# Side-chain recognition between a minibinder and an Rrf2 family regulator

The target is an Rrf2 family transcriptional regulator: MLSNSSKYAIKAVLFLALNSKDNKKIMVKDISEPINVPQAYIAKLLQELSKKNIISSSRGPKGGFYLSNANMDNSLMDIINIIDGEKRLQACVLSLEKCNLEKPCPLHELVYPIKTKFIKVLQDRTIKEFSTLIKQGKVFLPF

The starting design is a 63-residue minibinder: SGSSFFGTDDEDELLDIFEEMSSVMSRIMPGSTRSEEMRRALEEAMENRNPFELLFAMLDFFG

This is the structural model for those sequences.
């Protein structure tokens, strides 16, 4: 299973994509409250993402985070790879606790192509494309 | 309605992925407690038609 850290990081980055227009920084408390994630926890994740240039931060009396235009070209997979590493999504679906290659089963055969398509979407689609869909479709956020 | 969260026709690929997964999950037998939780999360996300719920349900399942 994907860690809560990656899910929280994705929620925070999508929130920033919708709310940090024109490089306006958003303070951690104003991110953590809408996505319902502890402030100290999400702050650490956002700092990691900022160090890797997935998102941007600004210094000053009220530090904050935002997405630059370049940051909007990143993918959800870029976030996952930083937070959980590349191998996390390669785990076998048959056994959610572990994968055993000695005995492939029918479920693996059915699910593997779907997982491959899903991973490709996570790699190929940008944060900008996700945020645009939300704005155009009057789509509600789950948080 | 003509607009999904994942966009117009080209964005329906992710919805197609979710529909394929829902079909597969309806065909599998219950395994572990985790497997049952994932099935329910996918079914709920599909029922609500919330793209982010679907996205996170899939991330939980494949993660």
């Amino acid at each position: 299973m994907l860690s809560n850290s990656s899910k929280y990081a994705i929620k925070a980055v999508l929130f920033l994509a919708l709310n940090s227009k024109d490089n306006k920084k958003i303070m951690v408390k104003d991110i953590s409250e809408p996505i319902n994630v502890p402030q100290a926890y999400i702050a650490k994740l956002l700092q990691e993402l900022s160090k890797k240039n997935i998102i941007s931060s600004s210094r000053g009396p009220k530090g904050g985070f935002y997405l630059s235009n370049a940051n909007m070209d990143n993918s959800l997979m870029d976030i996952i790879n930083i937070i959980d590493g590349e191998k996390r999504l390669q785990a076998c679906v048959l056994s959610l606790e572990k994968c055993n290659l000695e005995k492939p089963c029918p479920l693996h055969e059915l699910v593997y192509p779907i997982k491959t398509k899903f991973i490709k979407v996570l790699q190929d689609r940008t944060i900008k494309e996700f945020s645009t869909l939300i704005k155009q479709g009057k789509v509600f956020l789950p948080f | 309605s003509g607009s999904s969260f994942f966009g117009t026709d080209d964005e329906d690929e992710l919805l197609d992925i979710f529909e394929e997964m829902s079909s597969v999950m309806s065909r599998i037998m219950p395994g572990s407690t985790r497997s049952e939780e994932m099935r329910r999360a996918l079914e709920e996300a599909m029922e609500n038609r919330n793209p982010f719920e679907l996205l996170f349900a899939m991330l939980d399942f494949f993660g």

The site is a largely helical, hydrophobic surface bordered by charged residues. The binder's helix 1 lies along target Leu107, Leu110, Ile114, Lys117, Phe118 and Val121. Its helix 3 gathers Leu55, Met58, Leu59 and Phe62 around target Phe118 and also reaches both ends of the target chain. Salt bridges join binder Glu20 to target Lys117 and binder Asp60 to target Lys7.

All structures and binding outcomes here are computed predictions, with no assay behind them. Each candidate is made from the running best, initially the starting design, and compared with it.

## 1. Phe62Trp

Phe62Trp is predicted to leave the stability of the complex about the same. Near the end of helix 3, binder Phe62 rests against target Val93, Val111, Ile114, Lys115 and Phe118. The larger indole keeps all of these but Ile114, and the pose shifts. Gains elsewhere, such as binder Ile28 against target Leu110, may offset losses that include the backbone hydrogen bond from binder Gly63 to target Met1. The change is not kept.

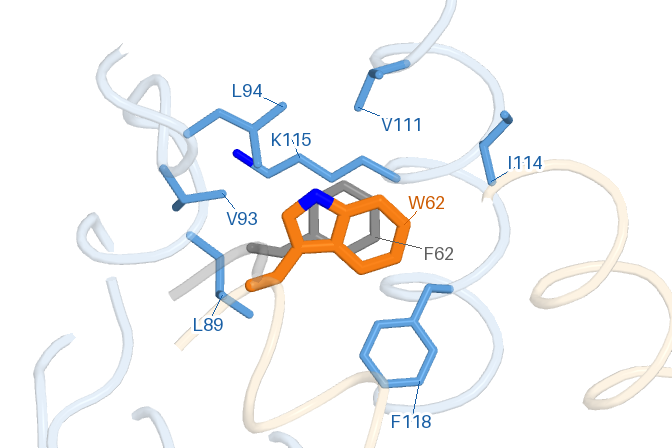
Phe62Trp, with the old side chain in gray, the new one in orange and target residues, including Val93, Ile114 and Phe118, in blue. Here and below, any dashes link polar atoms that lie close in one sampled model; some don't hold up in repeat predictions, and the text doesn't count them.

## 2. Phe5Ile

Phe5Ile is predicted to destabilize the complex. In the binder's N-terminal loop, phenylalanine touches target Phe130, whereas isoleucine meets target Leu133 instead. A pairing of aromatic rings may be worth more here than the aliphatic contact that replaces it, and Phe5 stays.

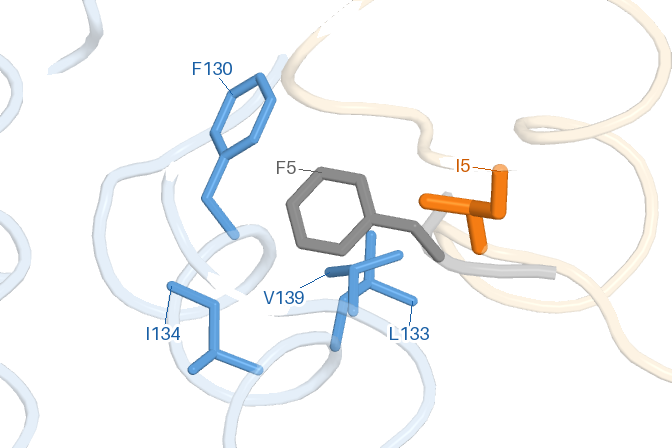
Phe5Ile beside target Phe130, Leu133, Ile134 and Val139.

## 3. Glu20Ala + Met58Pro

For Glu20Ala + Met58Pro, the prediction is a large destabilization. In the running best, Glu20 lies against target Ile114 and pairs with Lys117, while Met58 covers target Phe118. The candidate cannot be placed reliably, so its contacts are unknown. Alanine cannot form the salt bridge and proline probably distorts helix 3, but their shares of the loss cannot be separated. Both are discarded.

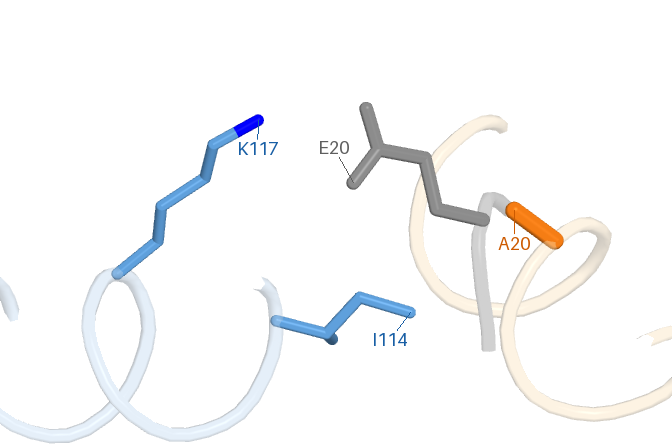
Glu20Ala laid onto the earlier design's pose, near target Ile114 and Lys117.

## 4. Phe62Tyr

With Phe62Tyr, the complex is predicted to be less stable. No dependable pose emerges to compare with the phenylalanine's seat among target Val93, Val111 and Phe118. Since the larger tryptophan is tolerated, size is an unlikely cause; the cost may lie in burying a hydroxyl among nonpolar groups. The running best is unchanged.

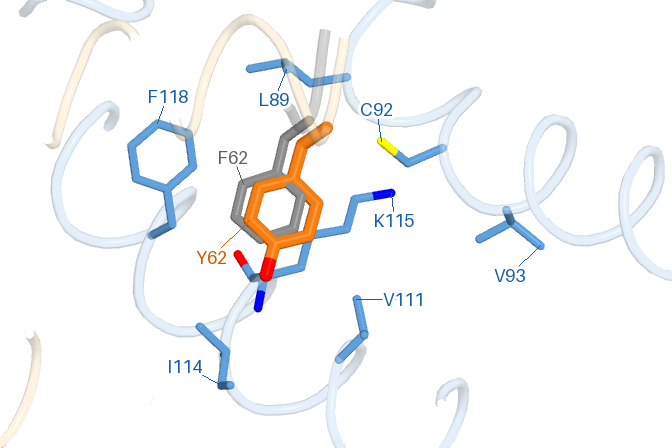
Phe62Tyr among target Val93, Val111, Ile114, Lys115 and Phe118.

## 5. Met21Ala + Phe56Pro

Met21Ala + Phe56Pro is predicted to destabilize the complex severely. Binder Met21 ordinarily touches target Ile114, and Phe56 fits among target Lys7, Ile10, Lys11 and Pro142. How the candidate would sit is uncertain. Both changes remove hydrophobic surface, and proline lacks the amide hydrogen needed within a helix, so either could contribute. Neither is carried forward.

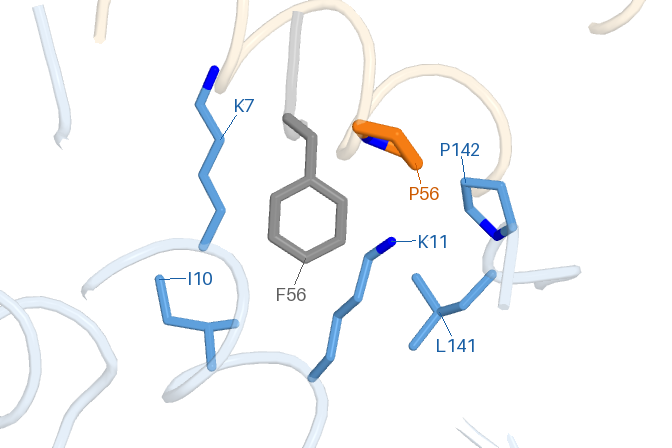
Phe56Pro near target Lys7, Ile10, Lys11 and Pro142.

## 6. Glu13Arg

Glu13Arg makes no appreciable difference to predicted stability. On helix 1, the glutamate only grazes target Val121 and Arg125, while arginine settles against Val121. Binder Asp10 also gains a salt bridge to target Arg125, yet the added contacts bring no clear benefit. Tolerance of a charge reversal suggests a peripheral position, and Glu13 is retained.

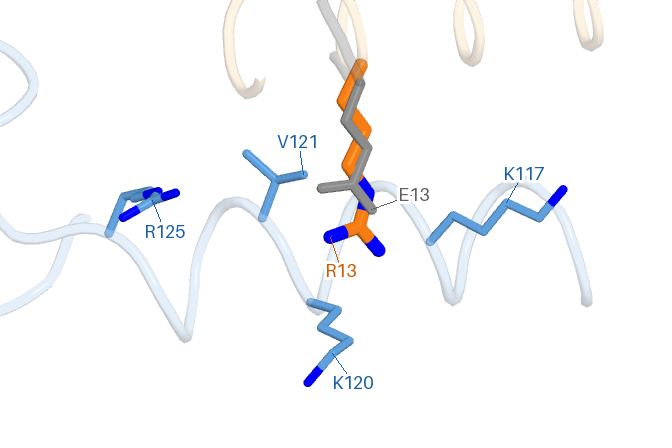
Glu13Arg alongside target Lys117, Lys120, Val121 and Arg125.

## 7. Phe52Leu

Phe52Leu is predicted to stabilize the complex. Early in helix 3, phenylalanine contacts target Leu14, Ile134, Leu141 and Pro142; leucine keeps only Ile134. The pose shifts, binder Asp10 pairs with target Arg125, and some packing against target Val93 and Phe118 is lost.

The local contacts alone do not explain the gain. Possibly the smaller side chain lets the whole binder settle more comfortably. This candidate becomes the running best.

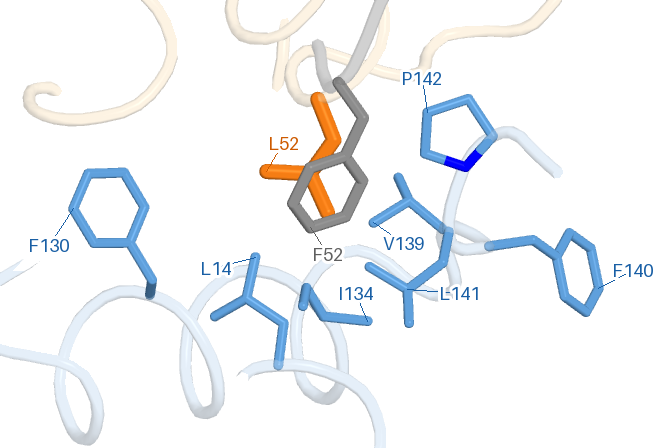
Phe52Leu with target Leu14, Ile134, Leu141 and Pro142.

## 8. Arg27His + Leu55Ser

Arg27His + Leu55Ser brings a large predicted destabilization. Binder Arg27 merely brushes target Leu110, whereas Leu55 nestles among target Leu76, Phe118 and Phe130. The candidate has no trustworthy bound arrangement. A small polar serine in that hydrophobic cluster is the more plausible cause, although neither change is tested alone. Both are dropped.

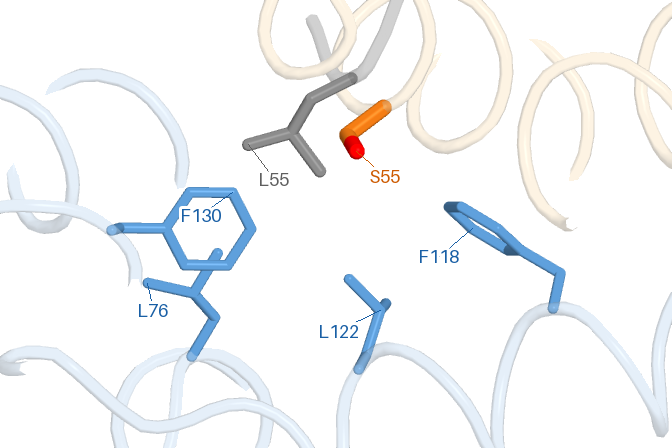
Leu55Ser among target Leu76, Phe118, Leu122 and Phe130.

## 9. Glu11Gly + Phe62Leu

Together, Glu11Gly + Phe62Leu are predicted to stabilize the complex. Leucine preserves the phenylalanine's contacts with target Lys115 and Phe118 and adds Val93. On helix 1, glycine largely gives up the glutamate's contact with target Leu133, which binder Thr8 and Asp10 now reach. Asp10 also comes close to the like charge of target Glu129.

Leucine may fit its niche better, and glycine may make room for its neighbors, but the credit cannot be divided. Both changes enter the running best.

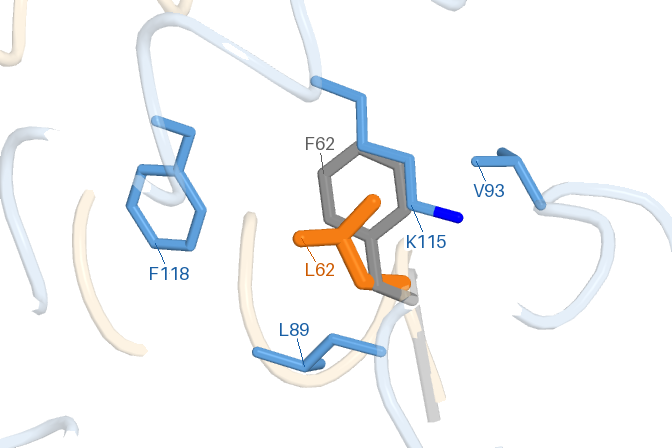
Phe62Leu beside target Leu89, Val93, Lys115 and Phe118.

## 10. Phe61Trp

The change Phe61Trp is predicted to destabilize the complex. Phenylalanine at this helix 3 position lies against target Val93 and Leu94; tryptophan keeps Val93 but trades Leu94 for Val111. The bulkier ring presumably matches this surface less well, so Phe61 remains.

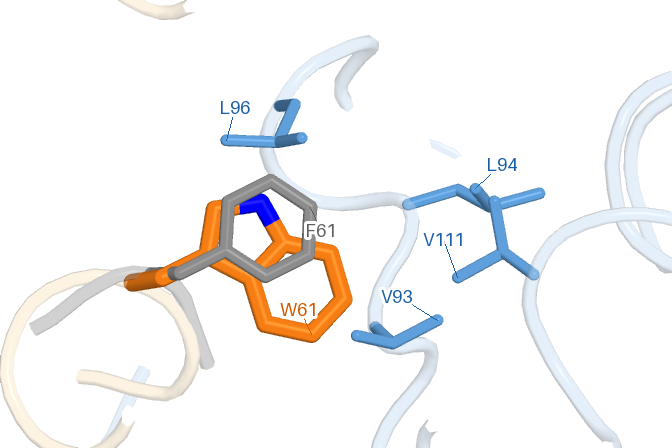
Phe61Trp near target Val93, Leu94, Leu96 and Val111.

## 11. Leu62Lys

Leu62Lys lowers the predicted stability of the complex. Lysine abandons the leucine's contacts with target Val93, Lys115 and Phe118 and only skims Met1. Target Val93 also loses its contact with binder Phe61 and a hydrogen bond from binder Arg34 to its backbone. A positive charge is probably ill suited to a nonpolar niche beside target Lys115. Leu62 is kept.

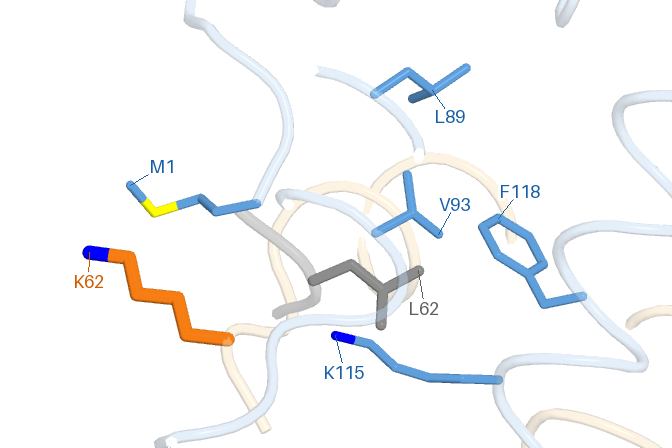
Leu62Lys with target Met1, Val93, Lys115 and Phe118.

## 12. Met58Gln + Leu62Phe

For Met58Gln + Leu62Phe, destabilization is predicted. Glutamine touches target Phe118 as methionine does, but is more polar. The restored phenylalanine keeps target Val93 and Phe118 and replaces packing against Lys115 with a backbone hydrogen bond, while binder Phe61 loses Val93. Either the polarity at 58 or the bulk at 62 could be responsible, and the running best stands.

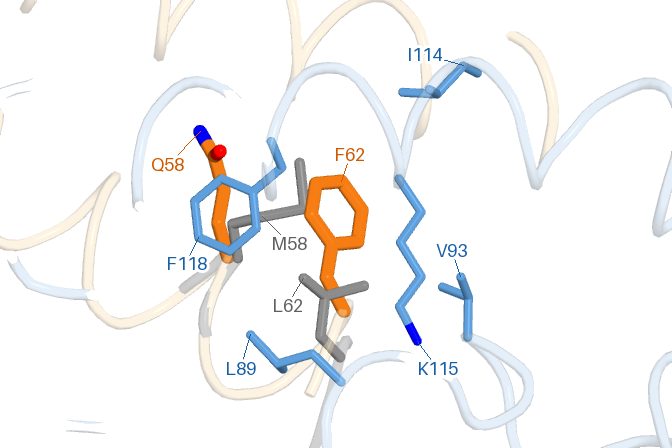
Met58Gln + Leu62Phe near target Val93, Ile114, Lys115 and Phe118.

## 13. Glu13Leu

Glu13Leu is predicted to be roughly neutral for the complex. In the running best, Glu13 now touches target Val121 and forms a salt bridge with Arg125. Leucine retains only the Val121 contact. The bridge may be worth little, or nonpolar packing may compensate for it. The change is not adopted.

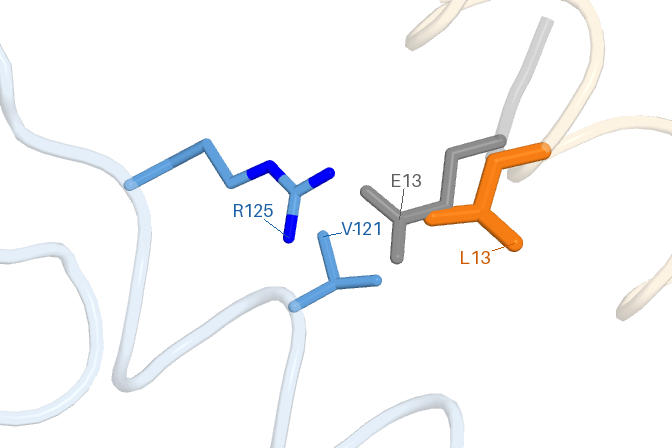
Glu13Leu beside target Val121 and Arg125.

## 14. Glu20Leu

Glu20Leu is predicted to destabilize the complex. Both side chains reach from helix 1 to target Ile114, but leucine forfeits the salt bridge to Lys117. Because the packing partner is preserved, the result suggests that this charge pair is harder to replace than the one at binder position 13. Glu20 stays.

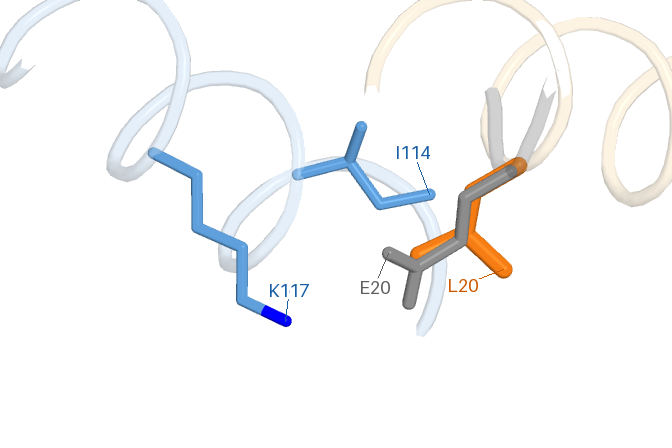
Glu20Leu alongside target Ile114 and Lys117.

## 15. Pro51Tyr

With Pro51Tyr, the complex is predicted to be strongly destabilized. Proline touches target Leu133, and tyrosine extends to Ile134 and Gly137 as well. Binder Leu59 and Phe61 gain contacts, but Thr8 and Asp10 lose target Leu133, and Met21 loses target Val111. Proline suits the start of a helix, as here in helix 3, and the large ring may crowd helix 1 away from its partners. The candidate is set aside.

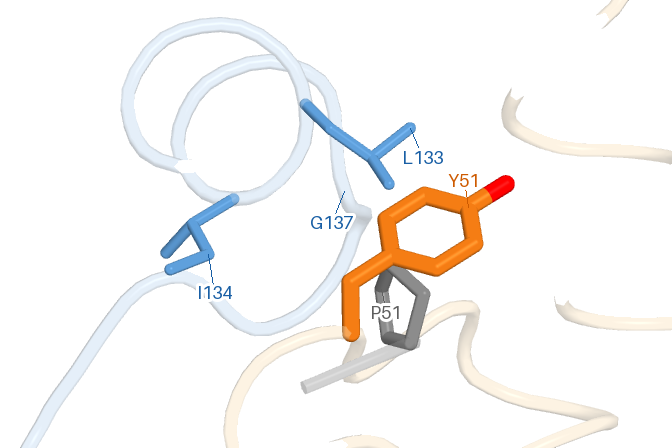
Pro51Tyr near target Leu133, Ile134 and Gly137.

## 16. Asp10Val

Asp10Val is predicted to stabilize the complex. Early in helix 1, aspartate touches target Leu133 and pairs with Arg125, but also sits near the negative Glu129. Valine gives up the salt bridge and packs against target Arg125, Phe130 and Leu133. Elsewhere, binder Thr8 moves to target Thr132 and Met21 gains target Lys115, while binder Ile28 and Phe61 lose some packing.

Relief of charge repulsion and added hydrophobic burial plausibly outweigh the lost ion pair. The candidate becomes the running best.

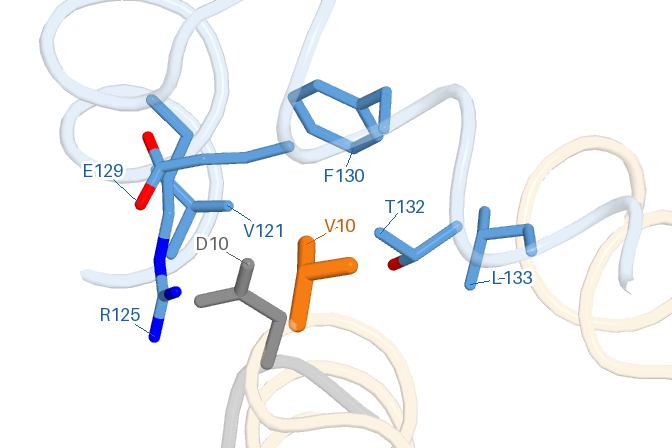
Asp10Val among target Arg125, Glu129, Phe130 and Leu133.

## The resulting design

The best design overall carries Asp10Val + Glu11Gly + Phe52Leu + Phe62Leu and is predicted to form a far more stable complex than the starting design, with a confidently modelled interface.

Its sequence is: SGSSFFGTDVGDELLDIFEEMSSVMSRIMPGSTRSEEMRRALEEAMENRNPLELLFAMLDFLG

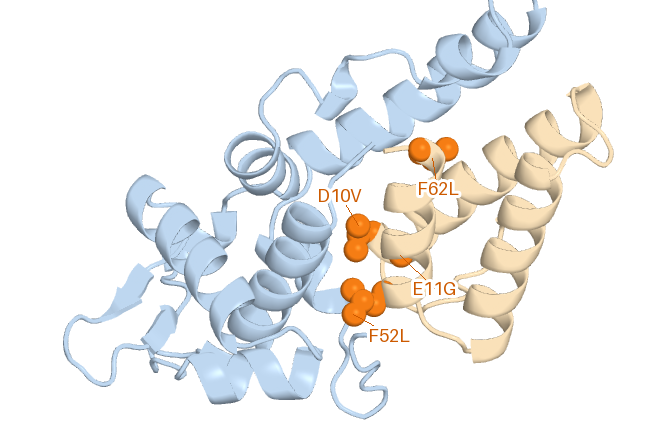
The whole final complex, with the target in pale blue, the binder in pale orange and the side chains that differ from the start as orange spheres.

## What this target wants from a binder

The predictions favor a hydrophobic face centered on target Phe118, supplied by binder Leu14, Ile17, Leu55, Met58, Leu59 and Leu62. Binder Met21, Val24 and Ile28 extend it along the target helix, and Phe56 covers the patch around target Ile10. Several of these roles rest on modelled contacts alone.

Moderate size is often favored over bulk: valine at binder position 10, proline at 51, leucine at 52, and phenylalanine over tryptophan at 61. Leucine at 62 is favored in combination with glycine at 11, while position 5 prefers phenylalanine to isoleucine. Among the charges, binder Glu20 opposite target Lys117 appears worth preserving, Asp60 still pairs with target Lys7 but is untested, and position 13 is permissive.

The predictions argue against a charge or hydroxyl at binder position 62, a large ring at 51, and an acid at 10 beside target Glu129. On the weaker evidence of paired changes, they also disfavor polar side chains at 55 and 58 and proline within the body of helix 3.